Reading a minibinder's interface with an archaeal MaoC-like protein

The target is a MaoC-like domain-containing protein from Archaea: MVNKIRAIEIKDFIGKKFFTRWSKVTQEEINKFADITKDHQFIHVNPERAKLSIYGKTVAHGFYVLSMLGFFTLQNGDTDSMQFYITDAKTIINYGFDKIRFISPVPAGSLIRDVSFISKVELVKRGMKFTSNHTIEIKGQEKPAVIADWINLLIL

The starting design is a 66-residue minibinder: DIEKYYNAMTPKQKKTLEKFRPFAMRGGDIDDGDLSEEDAQELEALMNEIIAEQGQEALNLLFPPQ

Backbone model:
């Protein structure tokens, strides 16, 4: 569901949690990410070698899992992810992150989802910053794959 | 190559590696206290044995950072 709101209304969502659908992390996707980023470490792309390591199978790059935030937050329509259409914003800038932690490896074939909430809203000269807290979960595991505090800047 | 280093391990060492795979895949860290003292000592002993017998490269390939 896309929330069509004015920038000032973002504060009304502070603390409200959003859950995305589960999405599978496939070996094919991991291999494509390796090709683009040129990170072909065997633990990501070589199942025969990875099976001999402490992990026992291939795992996704941490940065690939983090990059899925774009997928999770830009879904239109049928997702429970945090999506805002800010009617009075000139643009929304991906400002950066206050924190990123890579907690658990994500084995090829795992299901992941994003659980998020807005934690902070700040008025600034150019408009408004909002910080969202993201926890990328792995189905069946207590520890998450990634936690991140993502900052977006609304130019008003 | 990791195959060379893996095959050089004893059957006991291979069994210990396999024992701790679920811990590694759950994002376990010895420092988190998720292992009993006995299990943490067992895992550390394996890692130290690999270094002493085969060198740092063997450890880095068998226990790669993600």
């Amino acid at each position: 569901m896309v929330n069509k709101i004015r920038a000032i209304e973002i504060k009304d969502f502070i603390g409200k949690k959003f859950f995305t659908r589960w999405s599978k992390v496939t070996q094919e996707e991991i291999n494509k990410f390796a090709d683009i980023t040129k990170d072909h470490q065997f633990i990501h792309v070589n199942p025969e070698r990875a099976k001999l390591s402490i992990y026992g199978k291939t795992v996704a790059h941490g940065f690939y899992v983090l990059s899925m935030l774009g997928f999770f937050t830009l879904q239109n329509g049928d997702t429970d992810s945090m999506q805002f259409y800010i009617t009075d914003a000139k643009t929304i800038i991906n400002y950066g992150f206050d924190k990123i932690r890579f907690i658990s490896p994500v084995p090829a074939g795992s299901l992941i989802r994003d659980v998020s909430f807005i934690s902070k809203v700040e008025l600034v000269k150019r408009g408004m910053k909002f910080t969202s807290n993201h926890t990328i979960e792995i189905k069946g595991q207590e520890k998450p794959a990634v936690i991140a505090d993502w900052i977006n800047l609304l130019i008003l | 190559d990791i195959e060379k280093y893996y095959n050089a391990m004893t059957p006991k060492q291979k069994k210990t590696l396999e024992k701790f795979r679920p811990f590694a895949m759950r994002g376990g860290d010895i420092d988190d206290g998720d292992l009993s003292e006995e299990d943490a000592q067992e895992l550390e002993a394996l890692m130290n044995e690999i270094i002493a017998e085969q060198g740092q490269e063997a450890l880095n390939l068998l226990f790669p950072p993600q």

The binder's first helix lies against target F42, R49 and L52, and its second against target I54 and Y55. The following loop reaches target K143, while the fourth helix and tail rest between target F42 and P105. All structures and outcomes here come from computer prediction, not measurement. Each mutant is compared with the reference, the best design so far, and every substitution is in the binder.

1. Binder M25 touches target Y55, K57, V59 and P107. True or false: M to L at position 25 would cost some binding. False; predicted binding improves, and this mutant becomes the reference. L25 touches only target Y55 and K57, so its advantage may lie in being less flexible than methionine.

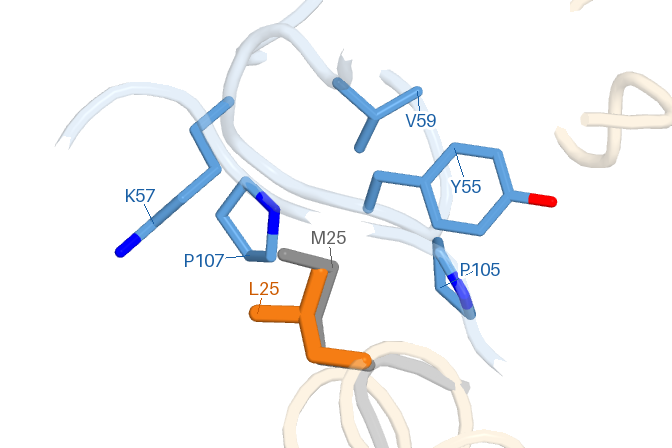
M to L at position 25 beside target Y55, K57 and P107, with the old side chain gray, the new one orange and target residues blue. Only one of the repeated predictions is pictured each time, with dashes for its possible hydrogen bonds; the text follows the consensus of the predictions, so the two can differ.

2. Binder G27 hydrogen-bonds through its backbone to target K143, which G28 only grazes. What's the verdict on G to Y at position 27 with G to A at position 28? Unfavourable, with weaker predicted binding. Y27 leans on target K143 without the hydrogen bond, while A28 bonds to the backbone of target I103. The loop may need glycine's flexibility, though either substitution could be responsible.

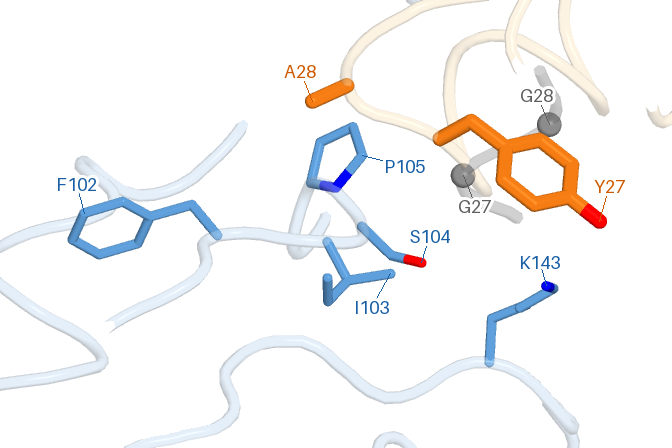
G to Y at position 27 and G to A at position 28, near target I103 and K143.

3. Binder A24 sits against target I54 and Y55, and Q66 against target P105. With A to Y at position 24 and Q to F at position 66, does the mutant hold on as well as before? Yes, and better in the prediction, so it becomes the reference. Y24 keeps the same partners, while F66 spreads across target Y55 and F102 through P105 and makes a backbone hydrogen bond with target G62. Aromatic rings plausibly cover these largely nonpolar surfaces better, but the credit cannot be divided.

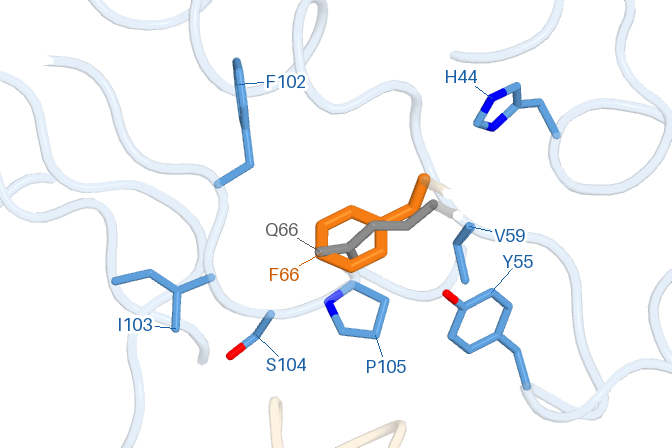
Q to F at position 66, among target Y55, F102, I103 and P105.

4. Binder G28 makes only glancing contact with target K143. Would a mutant with G to R at position 28 outcompete the reference? No, it is predicted to lose by a wide margin. Like A28 earlier, R28 gains a backbone hydrogen bond with target I103, to no overall benefit. Perhaps a side chain here pushes the loop into a poorer shape.

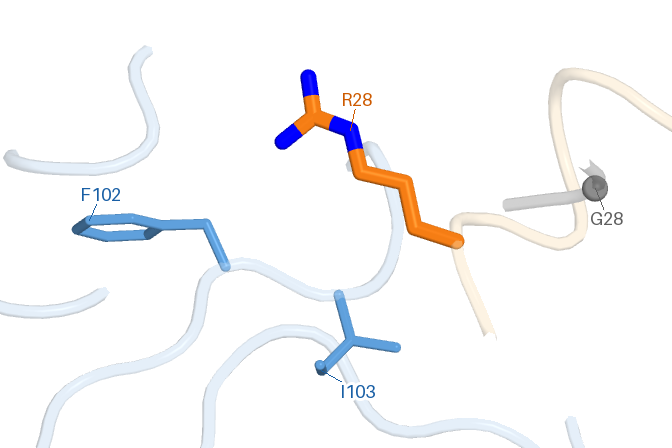
G to R at position 28 near target F102 and I103, with the old binder laid onto the new pose.

5. In the reference, binder E3 forms a salt bridge with target R49 and touches target L52. Is E to R at position 3 a neutral change? Yes, predicted binding is about the same, and the reference stays. R3 puts its positive charge near target R49, yet lies against both that residue and L52. The salt bridge apparently adds little, or the packing compensates.

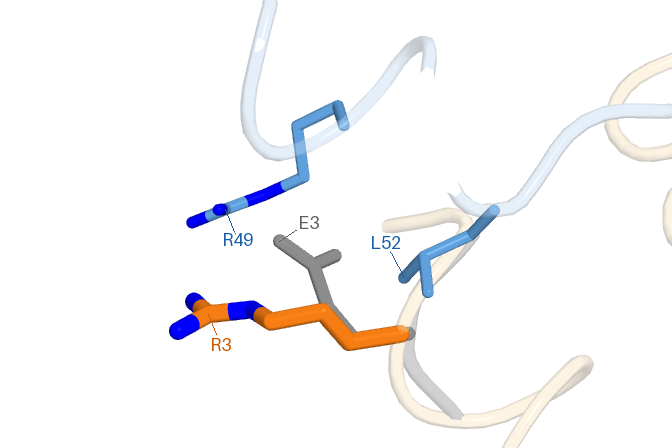
E to R at position 3, beside target R49 and L52.

6. Binder L17 rests on target I54. True or false: L to I at position 17 would weaken binding. False; predicted binding is retained without a clear gain, so the reference stands. I17 meets the same residue, suggesting that either hydrophobic shape will do.

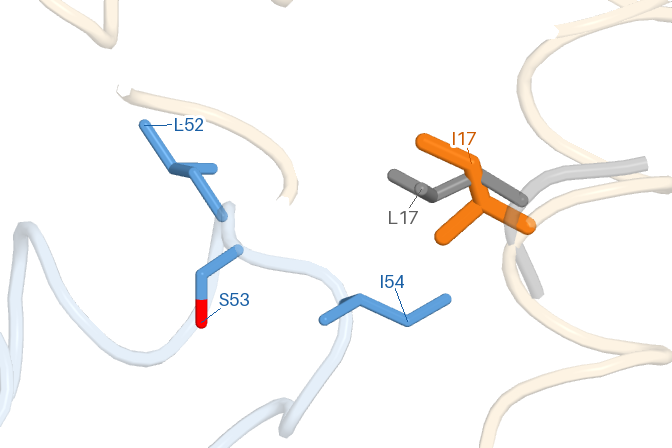
L to I at position 17, near target L52, S53 and I54.

7. Binder E3 contacts target R49 and L52, and L17 contacts target I54, while K4 and Q56 have no steady partner. What's the verdict on combining E to R at position 3, K to Q at position 4, L to I at position 17 and Q to E at position 56? Favourable: predicted binding improves, and all four enter the reference. R3 and I17 sit as they did singly, Q4 and E56 remain out of steady contact, and binder R26 now touches target Q141. The contacts do not clearly explain the gain, and no single substitution can claim it.

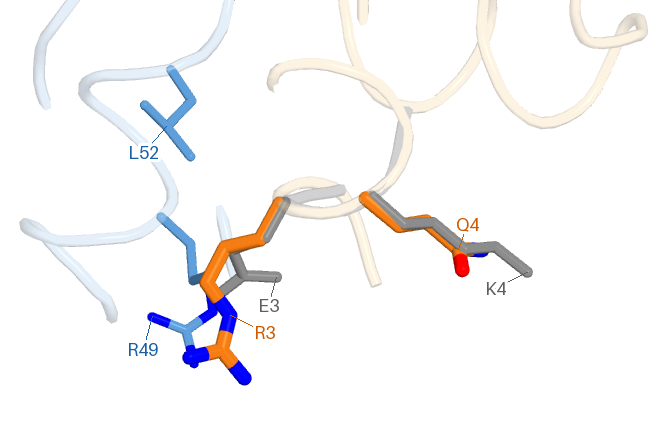
E to R at position 3 and K to Q at position 4, with target R49 and L52.

8. Binder Y6 touches target L52, while Y24, F63 and P64 gather around target I54 and Y55. After Y to L at position 6, Y to V at position 24, F to L at position 63 and P to I at position 64, does the mutant hold on as well? No, predicted binding is far weaker, and no reliable placement on the target emerges. Four rings disappear at once, so hydrophobicity without the matching shape seems insufficient.

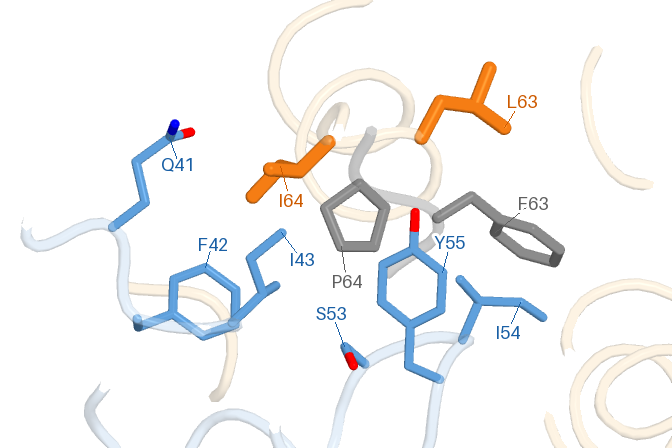
P to I at position 64 and F to L at position 63, near target F42, I43, I54 and Y55.

9. Binder I2 nestles among target F42, R49, L52 and S53, and L25 touches target Y55. Would I to R at position 2 with L to Y at position 25 outcompete the reference? No, this mutant is expected to lose badly, and its position on the target is uncertain. Arginine may suit the partly greasy patch beside target R49 poorly, or tyrosine may be too bulky at position 25.

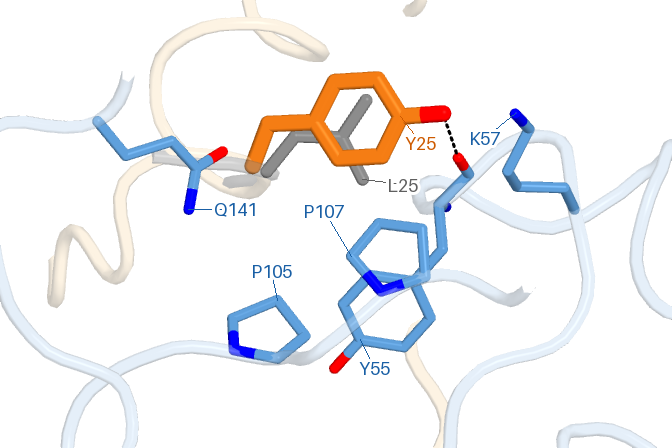
L to Y at position 25, near target Y55, K57 and P107.

10. Binder I17 touches target I54, and the backbone of G27 bonds to target K143. Is I to R at position 17 with G to N at position 27 neutral? No, it is strongly detrimental in the prediction. R17 hydrogen-bonds to the backbone of target L52 and touches S53 and I54, while N27 bonds to target K143. Those bonds may not repay placing a charge at a nonpolar contact or losing a loop glycine.

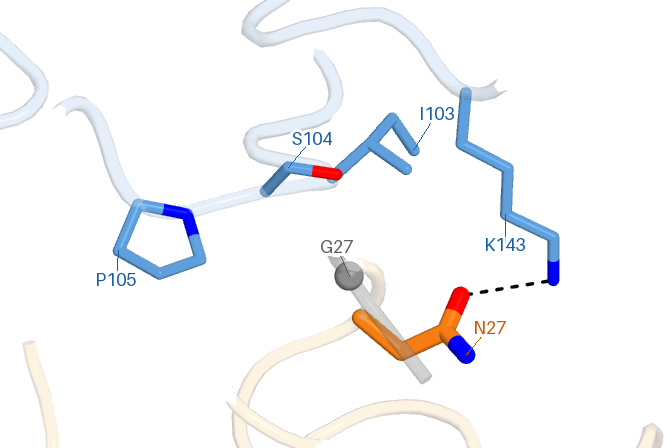
G to N at position 27, near target I103, S104 and K143.

11. Binder R3 lies against target R49 and L52, while R21 hydrogen-bonds to the backbone of target S53 and I54 and touches I54 through G56. True or false: R to E at position 3 with R to K at position 21 would cost binding. True, predicted binding falls. E3 touches only target L52, and K21 loses both hydrogen bonds and the contact with target Y55. Since the earlier swap at position 3 is neutral alone, the likelier cause is lysine's inability to match arginine's broad hydrogen-bonding tip.

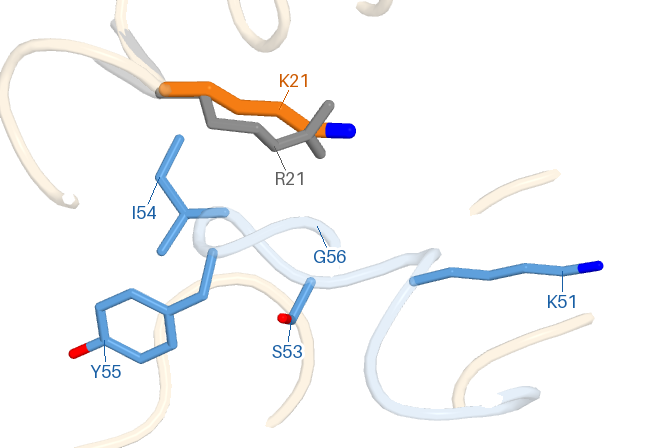
R to K at position 21, beside target S53, I54, Y55 and G56.

12. Binder F63 rests on target I54, while P64 fits against target I43, S53 and Y55, its backbone bonding to Y55. What's the verdict on F to G at position 63 with P to L at position 64? Very unfavourable, with much weaker predicted binding. G63 hardly reaches target I54, L64 touches only that residue, and binder F66 leaves target F102, I103 and S104. The original pair probably positions the whole tail.

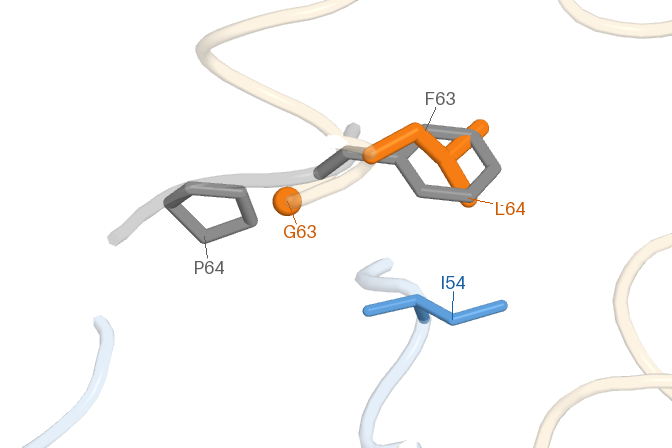
P to L at position 64 and F to G at position 63 near target I54, with the old binder laid onto the new pose.

13. Binder Y6 contacts target L52, and F63 contacts target I54. With Y to F at position 6 and F to W at position 63, does the mutant hold on as well? No, it is modelled to hold less well. Both rings keep their partners, but binder L61 loses target F42 and R26 loses target Q141. The missing hydroxyl or the larger ring may shift the fit.

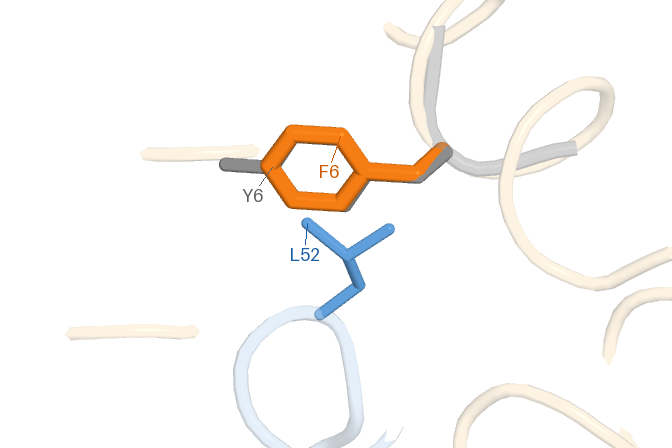
Y to F at position 6, beside target L52.

14. Binder R3 lies along target R49 and L52, and F63 covers target I54. Would R to P at position 3 with F to G at position 63 outcompete the reference? No, it is predicted to fall far behind. P3 keeps both partners, but G63 merely brushes target I54 and Y55, and binder Y24 loses target Y55. Both mutants carrying G63 fare badly, which points to the missing ring, although proline could also disturb the first helix.

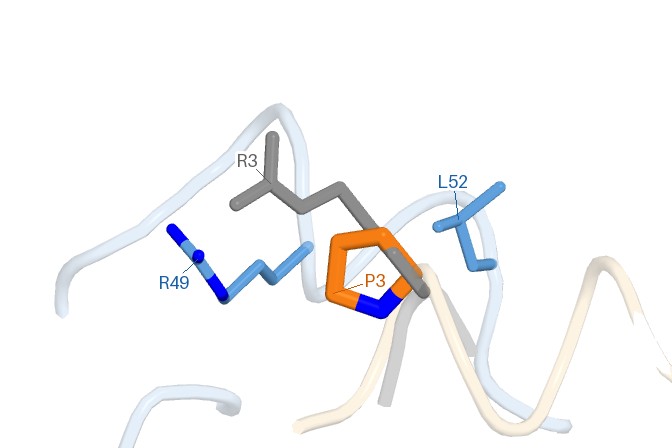
R to P at position 3, beside target R49 and L52.

15. Binder P64 sits among target I43, S53 and Y55, with a backbone hydrogen bond to Y55. Is P to T at position 64 neutral? No, predicted binding drops sharply, leaving no dependable bound arrangement. This lone substitution shows that the proline matters, probably because its rigid ring both fills the site and sets the tail's path.

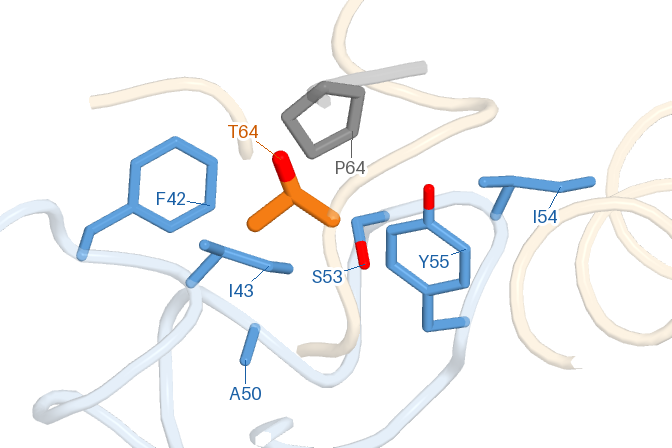
P to T at position 64 near target I43, S53 and Y55, with the mutant laid onto the earlier design's pose.

16. Binder L25 touches target Y55. True or false: L to M at position 25 would give up some binding. True, predicted binding weakens. M25 also reaches target K57 and P107, but binder Y24 loses target Y55 and R26 loses target Q141. As in the first mutant, leucine's compact fit seems to count for more than methionine's reach.

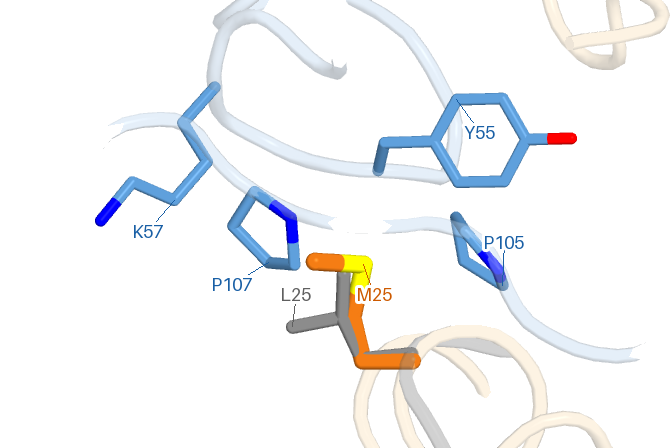
L to M at position 25, near target Y55, K57 and P107.

17. Binder N48, in the third helix, has no steady target contact. What's the verdict on N to D at position 48? Neutral: predicted binding is essentially unchanged, and the reference stays. D48 also lies clear of the target, which probably makes its charge easy to tolerate.

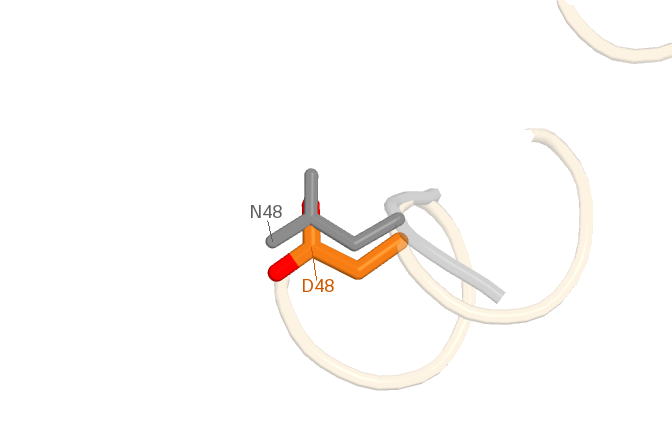
N to D at position 48, with no target residue close enough to be drawn.

18. Binder D29 only skims target K143. With D to Y at position 29, does the mutant hold on as well? No, its predicted grip is weaker. Y29 finds no steady partner, although binder D32 gains a salt bridge with target K143. The contacts leave the loss unexplained, but a negative charge near that lysine may help.

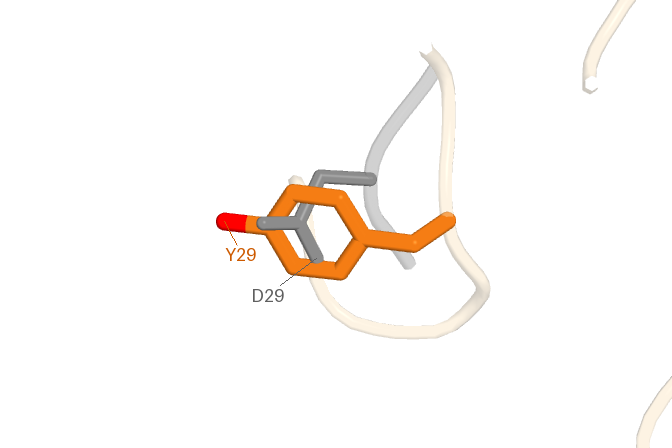
D to Y at position 29, with no target residue close enough to be drawn.

The best design overall is mutant 7, which is predicted to bind far better than the start and has a confidently modelled interface. It carries the new residues R3, Q4, I17, Y24, L25, E56 and F66: DIRQYYNAMTPKQKKTIEKFRPFYLRGGDIDDGDLSEEDAQELEALMNEIIAEQGEEALNLLFPPF

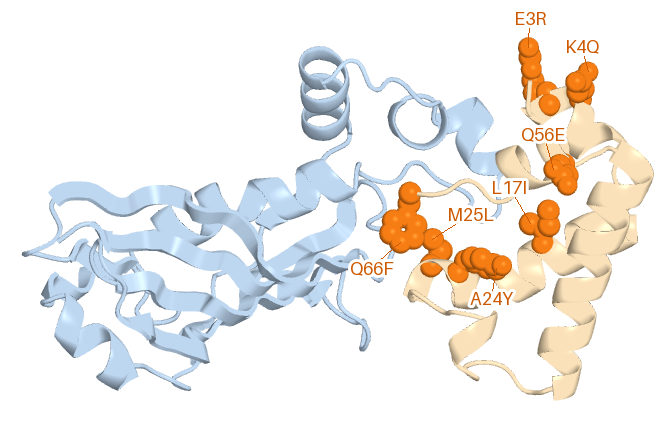
The whole final complex, with the target pale blue, the binder pale orange and side chains that differ from the start as orange spheres.

The predictions favor a binder that encloses target I54 and Y55 with well-fitted side chains: isoleucine or leucine at position 17, leucine over methionine at 25 and, most clearly, proline at 64. Mutants with several substitutions also support R21 for hydrogen bonds to the target backbone, F63 against target I54, and the aromatic pair Y24 and F66, the latter reaching target F102 through P105. Binder I2 and Y6 cover the patch around target L52, while position 3 accepts either charge.

Near target K143, the predictions favor keeping binder G28, D29 and probably G27. They argue against replacing P64, stripping the ring from position 63 and, more tentatively, putting arginine at the hydrophobic positions 2 and 17. Extra contacts alone are a poor guide, since several mutants gain hydrogen bonds and still lose predicted binding.